# Shaping a minibinder against YbhF

The target is the putative ABC transporter ATP-binding protein YbhF from Lactobacillaceae.

Target sequence: MKRQQIIQVQDLTKKYLINLHENGIGQRIKNLFHPKVKDLIAVNSISFSVYEGESVGFIGQNGAGKTTTIKMLTGTLYPSSGYCRVSGFNPSDQSNDFKRSIAVVMGNKSQLFPDLTPRDYLNLLKVIYEIDDSVFDKTLTRVSHMLNIEDKLDIQTRKLSLGERMKMEFLAGIIIQPKILFLDEPTIGLDVISKRDIRNFLIDLNKQENITIFLTSHDMEDIITVCDRLLIMDKGDLIWNGSTQELINKFKGVKYISFTKEELFDKKKLIYEIVKETDTTITIKVPNNKLESEITRLSKERQGTNYKINELKIEDTRGAS

Starting binder sequence: MLKPDPNETPEDKAERQRKNAIAFIKMILRYIKKMIDNDGDDVDLDIVKLKLDMALTIYDMFI

Here is the predicted structure of the unmutated complex.
């Protein structure tokens, strides 16, 4: 059977006006009265679709346009231009039916009330969203069991651990029975066991209940474990749209290390292929199984080597830059 | 929060729901004020907007 498109985005653009500051106090005073402005293009005419029941990772470096895009998809930010439909609605209309169709869970911004118990908060949501008693009780029992937090529902939220509070955020999001779950860094700051519990919970939701998941995370294990498909943003552009497995296969066995040239650097000591060189930086292609040993070797050869190799960089391959 | 009464009339139910909605809105507004009083210029405006949207949703549904 054909799956329905649940997110439809065509040429979605967001621009901001920013003030340009020139040097000197005199120029700052002039800018107060006659500001120089420039367009900052935060999201640059991106297009993609998400189908019902997909688990989609939305990744990129900070400043790549991820948060701006999520805000437009959830209706908290108006686009500058382009077409956006989420669960059949224009998110900018902020209709009640749209709001009922989505849940947003943010790892760094709690929607809970610290002085309430989670049960108190869930009962508030039951009233707001007019959730049927039997549906509410069934969902509450099942999800609290899946997250292993049944015995925490009557403890004041401020007394819960960060991992426990995060699990309550998920329960609160799911209790309203959304069609789409938007997740913004949902495992940030959690311990390894809590992250694993949340990943398993998300897999189970997606597979057993066909809920659509739209996930951003800097933890690649979240992405690889939970998401069947990836969207990659860079500097406002959508540069990848494909299956998670396709991306893994494309970069299987190699990583790219970029580091700053030092005055005493000797290229003859490099073992692996240089794929890019600027006046100030060198990028080498290293087999994944040799990555840690090469980092260690480069660190011993050169104090102050630019060291960002734990970051996965999705760059142009073999001179396609 | 006022609980349903199995013997309540439709009019009683509507009044209970309005009273509960008002109580929720007041709780949310007091919490927002507490956030602003505590954090001043450092308040997280994204969270304030989320709480305000919740209160407006309740208002639109029941008031």
């Amino acid at each position: 059977m054909k799956r329905q498109q649940i997110i439809q985005v065509q040429d979605l653009t967001k621009k901001y006006l920013i003030n340009l500051h020139e040097n000197g106090i005199g120029q700052r005073i002039k800018n107060l009265f006659h500001p120089k402005v420039k367009d900052l293009i935060a999201v640059n005419s991106i297009s993609f679709s998400v189908y019902e029941g997909e688990s989609v990772g939305f990744i990129g470096q900070n400043g790549a346009g991820k948060t701006t895009t999520i805000k437009m998809l959830t209706g908290t930010l108006y686009p500058s231009s382009g077409y956006c439909r989420v669960s059949g609605f224009n998110p900018s209309d902020q209709s009640n039916d749209f709001k009922r169709s989505i849940a947003v869970v943010m790892g760094n911004k709690s929607q809970l009330f610290p002085d309430l118990t989670p049960r108190d908060y869930l009962n508030l949501l039951k009233v707001i969203y007019e959730i049927d008693d039997s549906v509410f009780d069934k969902t509450l029992t099942r999800v609290s069991h899946m997250l292993n937090i049944e015995d925490k529902l009557d403890i004041q939220t401020r007394k819960l651990s960060l991992g426990e509070r995060m699990k309550m955020e998920f329960l609160a999001g799911i209790i309203i029975q959304p069609k789409i779950l938007f997740l913004d860094e949902p495992t940030i700051g959690l311990d390894v066991i809590s992250k694993r519990d949340i990943r398993n919970f998300l897999i189970d939701l997606n597979k057993q209940e066909n809920i659509t998941i739209f996930l951003t995370s800097h933890d690649m294990e979240d992405i690889i474990t939970v998401c069947d498909r990836l969207l990659i943003m860079d500097k406002g552009d959508l540069i990848w749209n494909g299956s998670t497995q396709e991306l893994i296969n494309k970069f299987k066995g190699v990583k790219y290390i970029s580091f700053t040239k030092e005055e005493l650097f000797d290229k003859k000591k490099l073992i692996y292929e240089i794929v890019k060189e600027t006046d100030t930086t060198i990028t080498i292609k290293v087999p994944n199984n040799k990555l840690e040993s090469e980092i260690t070797r480069l660190s011993k050869e050169r104090q102050g080597t630019n060291y960002k190799i734990n970051e996965l960089k999705i760059e142009d391959t073999r001179g396609a830059s | 929060m006022l609980k349903p009464d199995p013997n309540e009339t439709p009019e009683d139910k509507a009044e209970r729901q309005r009273k509960n909605a008002i109580a929720f809105i007041k709780m949310i507004l007091r919490y927002i004020k507490k956030m602003i009083d505590n954090d001043g210029d450092d308040v997280d405006l994204d969270i304030v907007k989320l709480k305000l949207d919740m209160a407006l949703t309740i208002y639109d549904m029941f008031i």

However plausible they look, all structures and binding effects described here are computed predictions, not measurements.

## The surface around target Phe113 and Glu130

The first mutant combines Lys51Val and Met61Val in the binder's second helix. In the starting design, which is the initial baseline, Lys51 lies against target Phe113 and hydrogen-bonds to the backbone of target Gln111 and Leu112, while Met61 touches target Glu130. Predicted binding is far weaker, and the baseline stays. The mutant cannot be placed reliably on the target. Valine cannot make lysine's side-chain hydrogen bonds, but either substitution could be responsible.

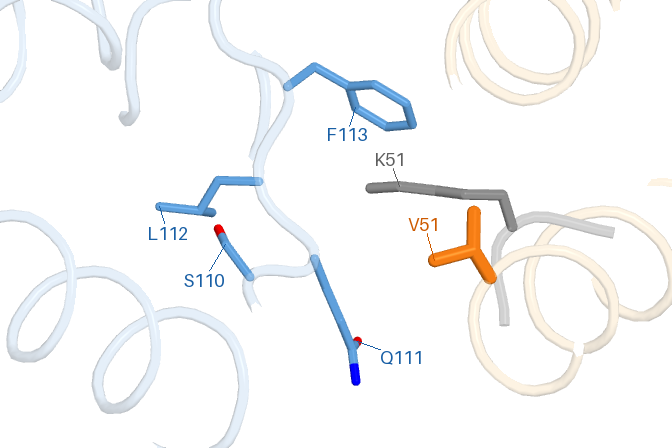
Lys51Val beside target Gln111, Leu112 and Phe113, with the old side chain in gray, the new one in orange and target residues in blue. Dashes in these pictures mark polar contacts in a single prediction; the text counts only contacts that most of the models share.

The next mutant pairs Tyr31Val in the first helix with Ile47Thr in the second. Tyr31 rests on target Phe113 and Pro114, and Ile47 on target Lys109. This is a poorer predicted binder and is set aside. No dependable bound structure emerges, although lost nonpolar contact at either position is a plausible cause.

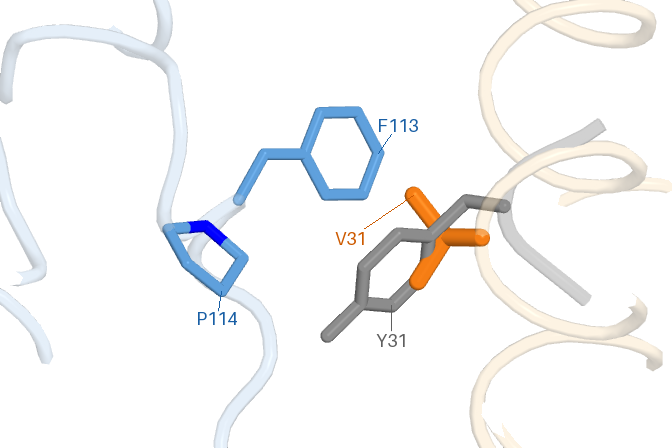
Tyr31Val beside target Phe113 and Pro114.

Lys51Ala, made alone, trims the side chain that reaches target Gln111, Leu112 and Phe113 to a methyl group. It is predicted to impair binding severely. There is no trustworthy complex to inspect, but this loss belongs to position 51, which probably needs a long side chain with a polar tip.

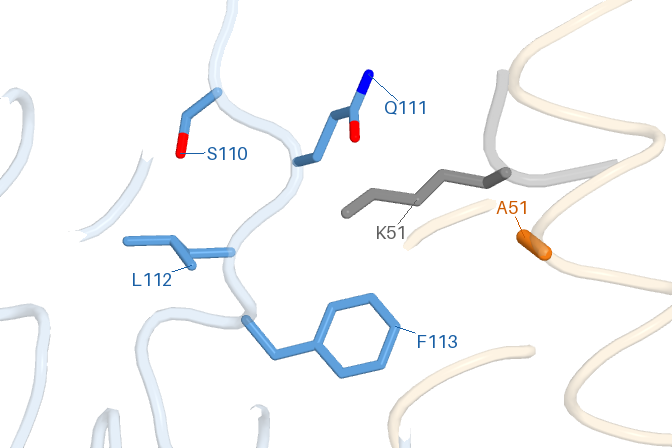
Lys51Ala beside target Gln111, Leu112 and Phe113.

Phe62Ser removes a ring near the end of the second helix that only grazes target Val127 and Glu130. The substitution is predicted to be neutral, and the baseline keeps Phe62. The serine makes no lasting contact, which suggests that the ring contributes little at this edge.

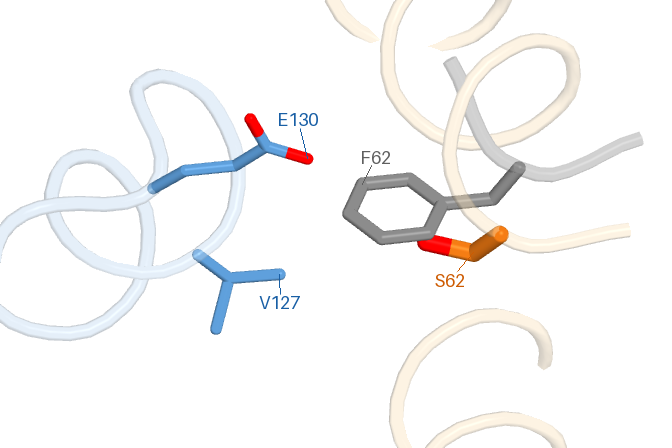
Phe62Ser beside target Val127 and Glu130.

## The first helix and the target loop

Asp12Glu and Tyr31Ser both fall in the first helix. Asp12 has no regular partner on the target, whereas Tyr31 covers target Phe113 and Pro114. Predicted binding is stronger, and both substitutions enter the baseline. Ser31 touches only target Phe113, and Glu12 stays out of contact. Binder Met27 also loses its contact with target Phe113, and binder Lys51 its hydrogen bond to target Gln111. The contacts do not explain the gain. A small residue at position 31 may fit more easily against the loop, but its effect cannot be separated from that of Glu12.

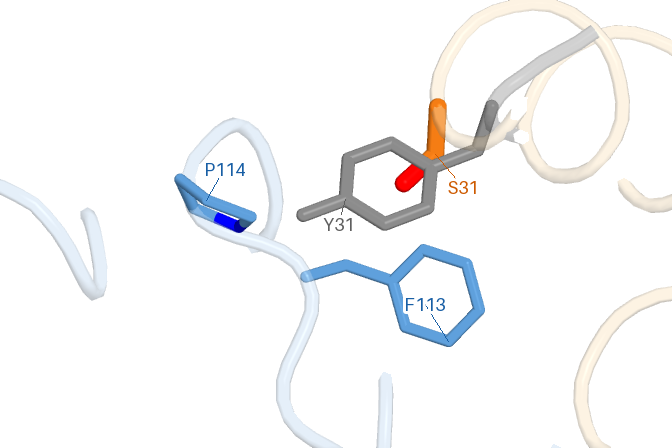
Tyr31Ser beside target Phe113 and Pro114.

Lys34Phe replaces a first-helix lysine that forms a salt bridge with target Asp115 while sitting near the like charge of target Arg158. The result is a large predicted loss, so Lys34 stays. No binding mode is clear. The salt bridge probably outweighs any repulsion, and a nonpolar ring is an unlikely match for two charged neighbors.

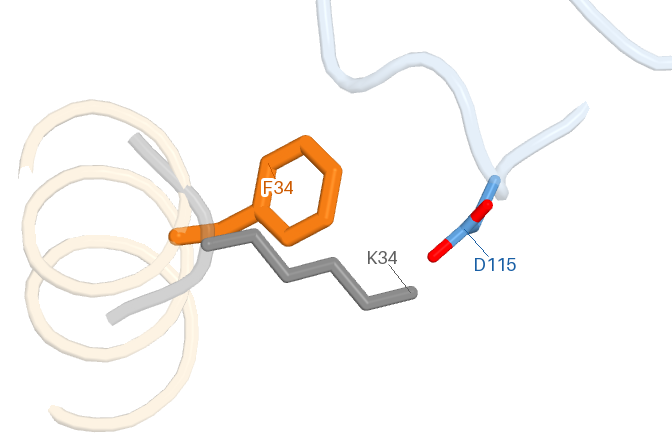
Lys34Phe beside target Asp115.

Met27Trp and Ile28Val alter adjacent first-helix residues. Met27 contacts target Leu116, and Ile28 spans target Phe113 and Leu124. The mutant is a much poorer predicted binder and is dropped. Its position on the target is uncertain. Tryptophan may crowd the loop, or the shorter valine may leave a gap, so keeping a site hydrophobic does not guarantee a fit.

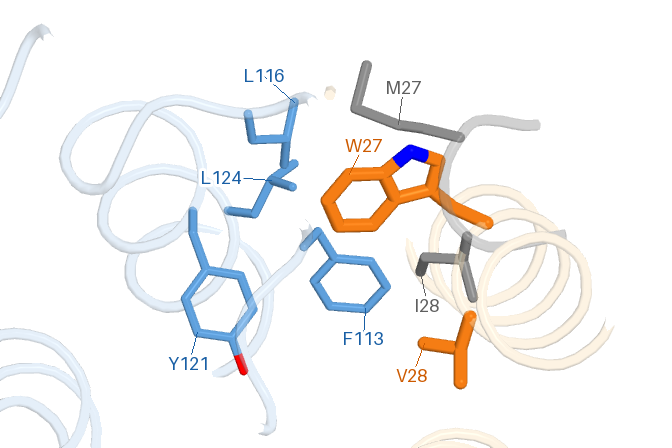
Met27Trp and Ile28Val with target Phe113, Leu116, Tyr121 and Leu124.

## The patch around target Leu124 and Ile128

Ile58Leu moves the branch point of a second-helix side chain that sits against Leu124 and Ile128 on a target helix. Predicted binding is far stronger, and Leu58 joins the baseline. The leucine touches the same two residues, so new partners do not account for the gain. It may fit their surface more closely, and leucine generally suits a helix better than isoleucine, which branches next to the backbone.

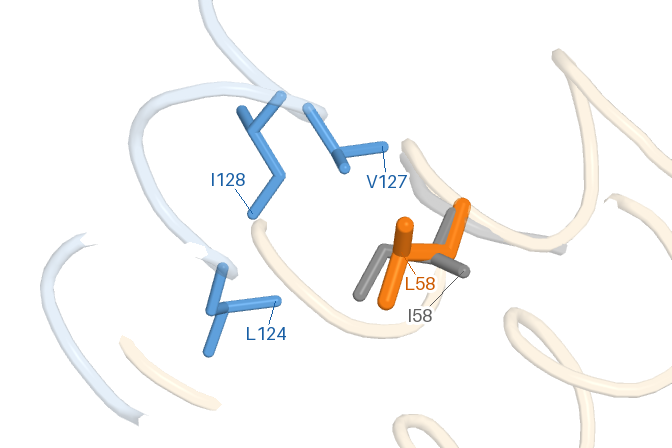
Ile58Leu with target Leu124, Val127 and Ile128.

Phe24Leu and Ile28Leu place two leucines in the first helix. Phe24 leans on target Leu124, and Ile28 on target Phe113 and Leu124. The pair is predicted to be strongly deleterious and is not kept. Both leucines retain those partners, and Leu24 adds target Val127, so the contacts offer no evident cause. Side-chain shape may matter at either site.

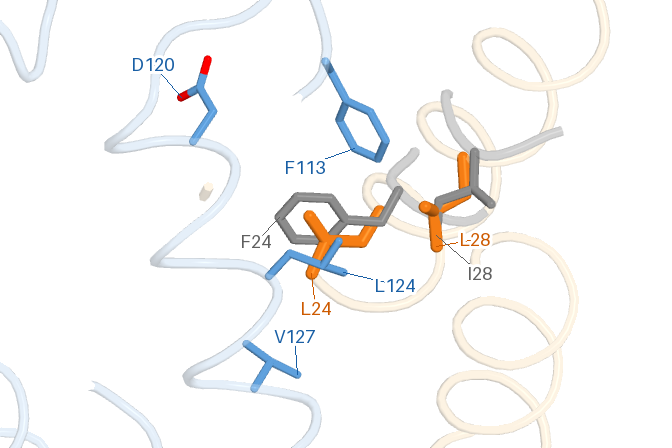
Phe24Leu and Ile28Leu with target Phe113, Asp120, Leu124 and Val127.

Ile28Trp comes with Asp44Glu, in the loop between the binder's helices. Ile28 meets target Phe113 and Leu124, while Asp44 lies against target Lys109 and forms a salt bridge with it. Predicted binding is much weaker, leaving the baseline unchanged. The mutant has no well-defined placement. Glutamate preserves the charge, which makes the bulky tryptophan the likelier cause, though neither is tested alone.

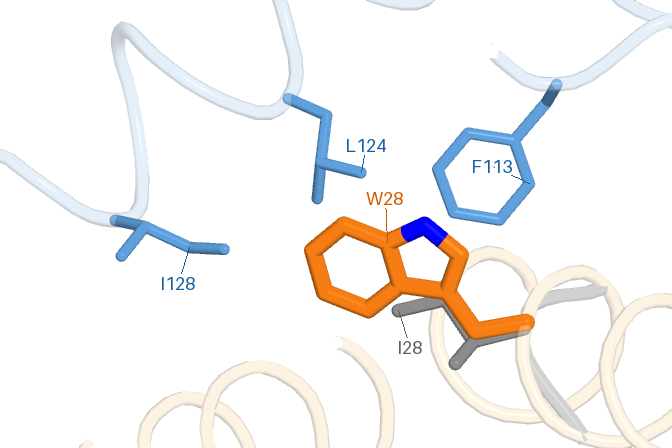
Ile28Trp, with the mutant laid onto the earlier design's pose, beside target Phe113, Leu124 and Ile128.

## The rim at target Lys109 and the adjoining hydrophobic face

Asp46Leu and Ile47Thr change the start of the second helix. Asp46 forms a salt bridge with target Lys109, and Ile47 brushes target Lys109, Ser110 and Gln111. This mutant is a far poorer predicted binder and is discarded. Leu46 touches target Thr76 instead, and Thr47 keeps only a faint contact with target Ser110. Elsewhere, binder Thr57 meets target Ile128, and binder Lys49 approaches the like charge of target Lys99. Poorer charge pairing is a reasonable explanation, although Thr47 also appears in an earlier predicted loss.

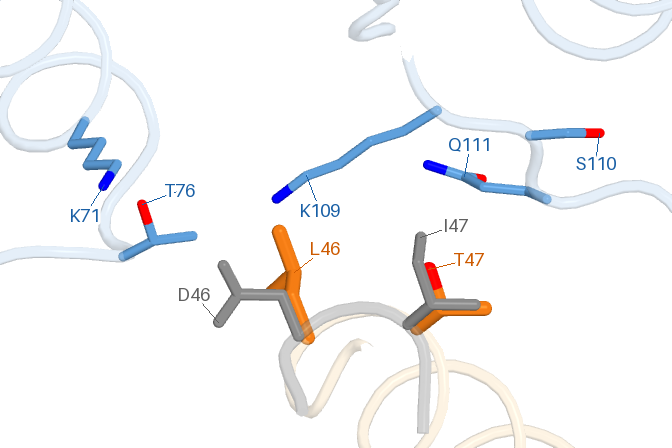
Asp46Leu and Ile47Thr with target Thr76, Lys109, Ser110 and Gln111.

Asp44Arg reverses the charge of the loop residue paired with target Lys109. Alongside it, Met54Trp enlarges a second-helix residue nestled among target Phe113, Tyr121 and Ile128. Together they are predicted to impair binding, and neither is retained. Trp54 keeps those neighbors, adds target Leu125 and hydrogen-bonds to target Tyr129. Arg44 still touches target Lys109, but the salt bridges from binder positions 44 and 46 are gone. New ones, from binder Asp39 to target Lys109 and binder Asp53 to target Lys99, apparently do not compensate. Whether Trp54 would help alone is unknown.

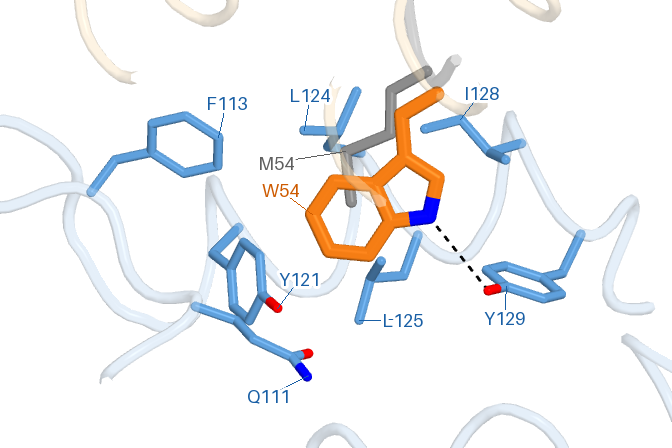
Met54Trp with target Phe113, Tyr121, Leu125, Ile128 and Tyr129.

Ile47Ser shrinks the residue that skims target Lys109, Ser110 and Gln111, and Leu58Phe enlarges the one against target Leu124 and Ile128. A large predicted loss follows, and the baseline holds. The binder shifts: Phe58 trades target Leu124 for Tyr129, Ser47 makes only glancing contacts, and binder Met1 settles onto target Leu124, Val127 and Ile128. Binder Met27, Ile28 and Lys51 lose their contacts with target Leu116, Leu124 and Phe113, respectively. The ring may be too large for the original arrangement, though the serine could contribute.

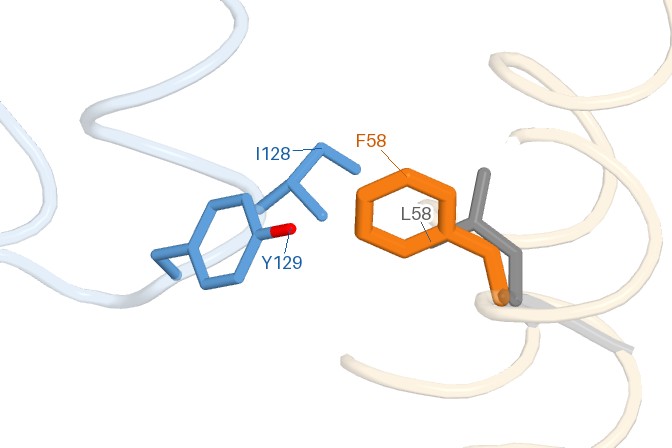
Leu58Phe, with the old binder laid onto the new pose, beside target Ile128 and Tyr129.

## Along the target loop from Gln111 to Asp115

Ala23Leu and Ser31Gln lengthen two first-helix side chains. Ala23 has no persistent target contact, and Ser31 touches target Phe113. Predicted binding is weaker, so both are left behind. Leu23 finds no partner, while Gln31 keeps the contact with target Phe113 and adds a hydrogen bond to target Asp115. These contacts leave the loss unexplained, although it is consistent with a preference for a small residue at position 31.

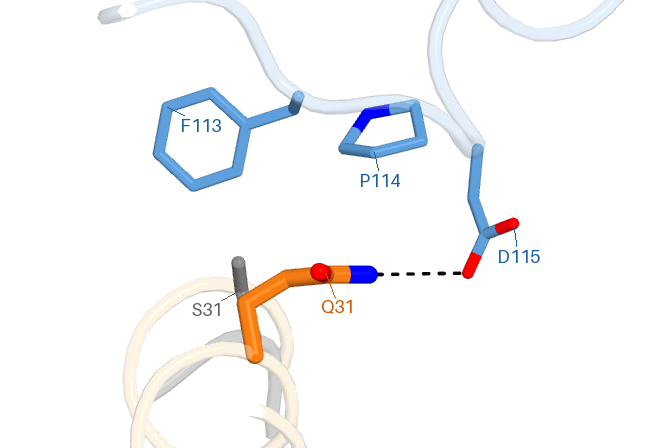
Ser31Gln beside target Phe113, Pro114 and Asp115.

Asp46Lys and Leu50Arg add positive charge to the second helix, where Asp46 pairs with target Lys109 and Leu50 rests against target Gln111. They are predicted to be highly deleterious and are not adopted. Arg50 hydrogen-bonds to target Gln111 and Tyr121, but Lys46 gives up the salt bridge and sits near target Lys71. Binder Asp44 fits less closely against target Lys109, and binder Met54 loses target Tyr121. Charge repulsion plausibly costs more than the hydrogen bonds return.

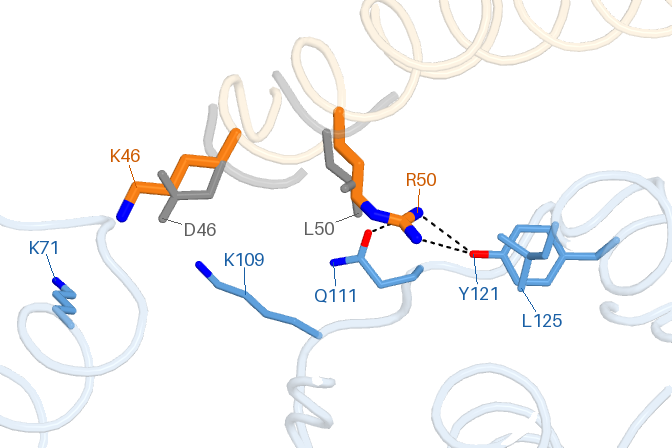
Leu50Arg and Asp46Lys with target Lys71, Lys109, Gln111 and Tyr121.

Asp44Ser and Lys51Ile each remove a charge. Asp44 bridges to target Lys109, and in this baseline Lys51 simply lies along target Phe113. Predicted binding is far weaker, and the baseline is retained. No reliable complex is obtained. The missing salt bridge may matter, and isoleucine, like valine and alanine, lacks lysine's reach and charged tip.

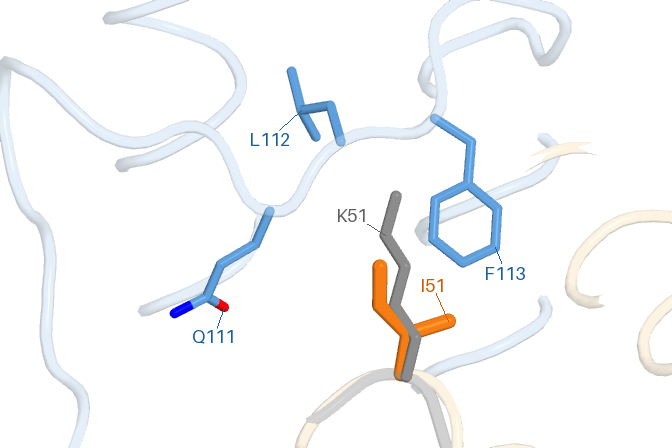
Lys51Ile beside target Gln111, Leu112 and Phe113.

Phe24Asn replaces the ring against target Leu124 with a small amide, and Lys51Arg extends the positive side chain along target Phe113. The mutant is a better predicted binder and becomes the baseline. Both contacts persist, and Arg51 adds a hydrogen bond to the backbone of target Leu112. Target Leu124 now meets binder Met54 in place of binder Ile28 and Leu58, and Met54 leaves target Tyr121. Arginine's ability to lie on a ring while donating a hydrogen bond may explain the gain, but Asn24 could share the credit.

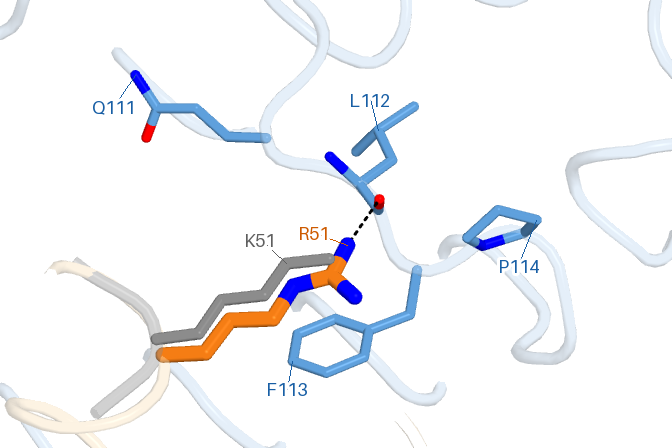
Lys51Arg beside target Gln111, Leu112, Phe113 and Pro114.

## The interface as a whole

The best design carries Asp12Glu, Phe24Asn, Tyr31Ser, Lys51Arg and Ile58Leu. It is a far better predicted binder than the start, and its interface is modelled with confidence.

Final binder sequence: MLKPDPNETPEEKAERQRKNAIANIKMILRSIKKMIDNDGDDVDLDIVKLRLDMALTLYDMFI

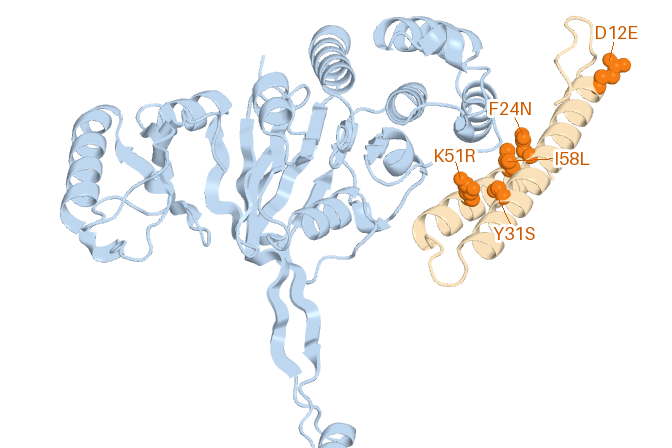
The final complex, with the target in pale blue, the binder in pale orange and side chains that differ from the start as orange spheres.

The predictions favor medium-sized nonpolar side chains over the target's Phe113, Leu116, Leu124 and Ile128, supplied by binder Met27, Ile28, Met54 and Leu58. Leucine at position 58 is the only predicted gain traced to a single substitution. Every mutant that puts an aromatic ring at one of these four positions fares worse, though each also carries a second change.

Along the target loop, the predictions favor a long, positive hydrogen-bond donor at binder position 51, lysine at 34 opposite target Asp115 and, more tentatively, a small residue at 31. They also favor keeping binder Asp44 and Asp46 facing target Lys109, with nonpolar Ile47 and Leu50 alongside. Binder positions 24 and 62 appear not to require a ring.

The changes to avoid are short nonpolar residues at position 51, removal or reversal of the paired charges, and extra bulk in the hydrophobic center. Added contacts alone are a poor guide, since several mutants gain hydrogen bonds while their predicted binding weakens.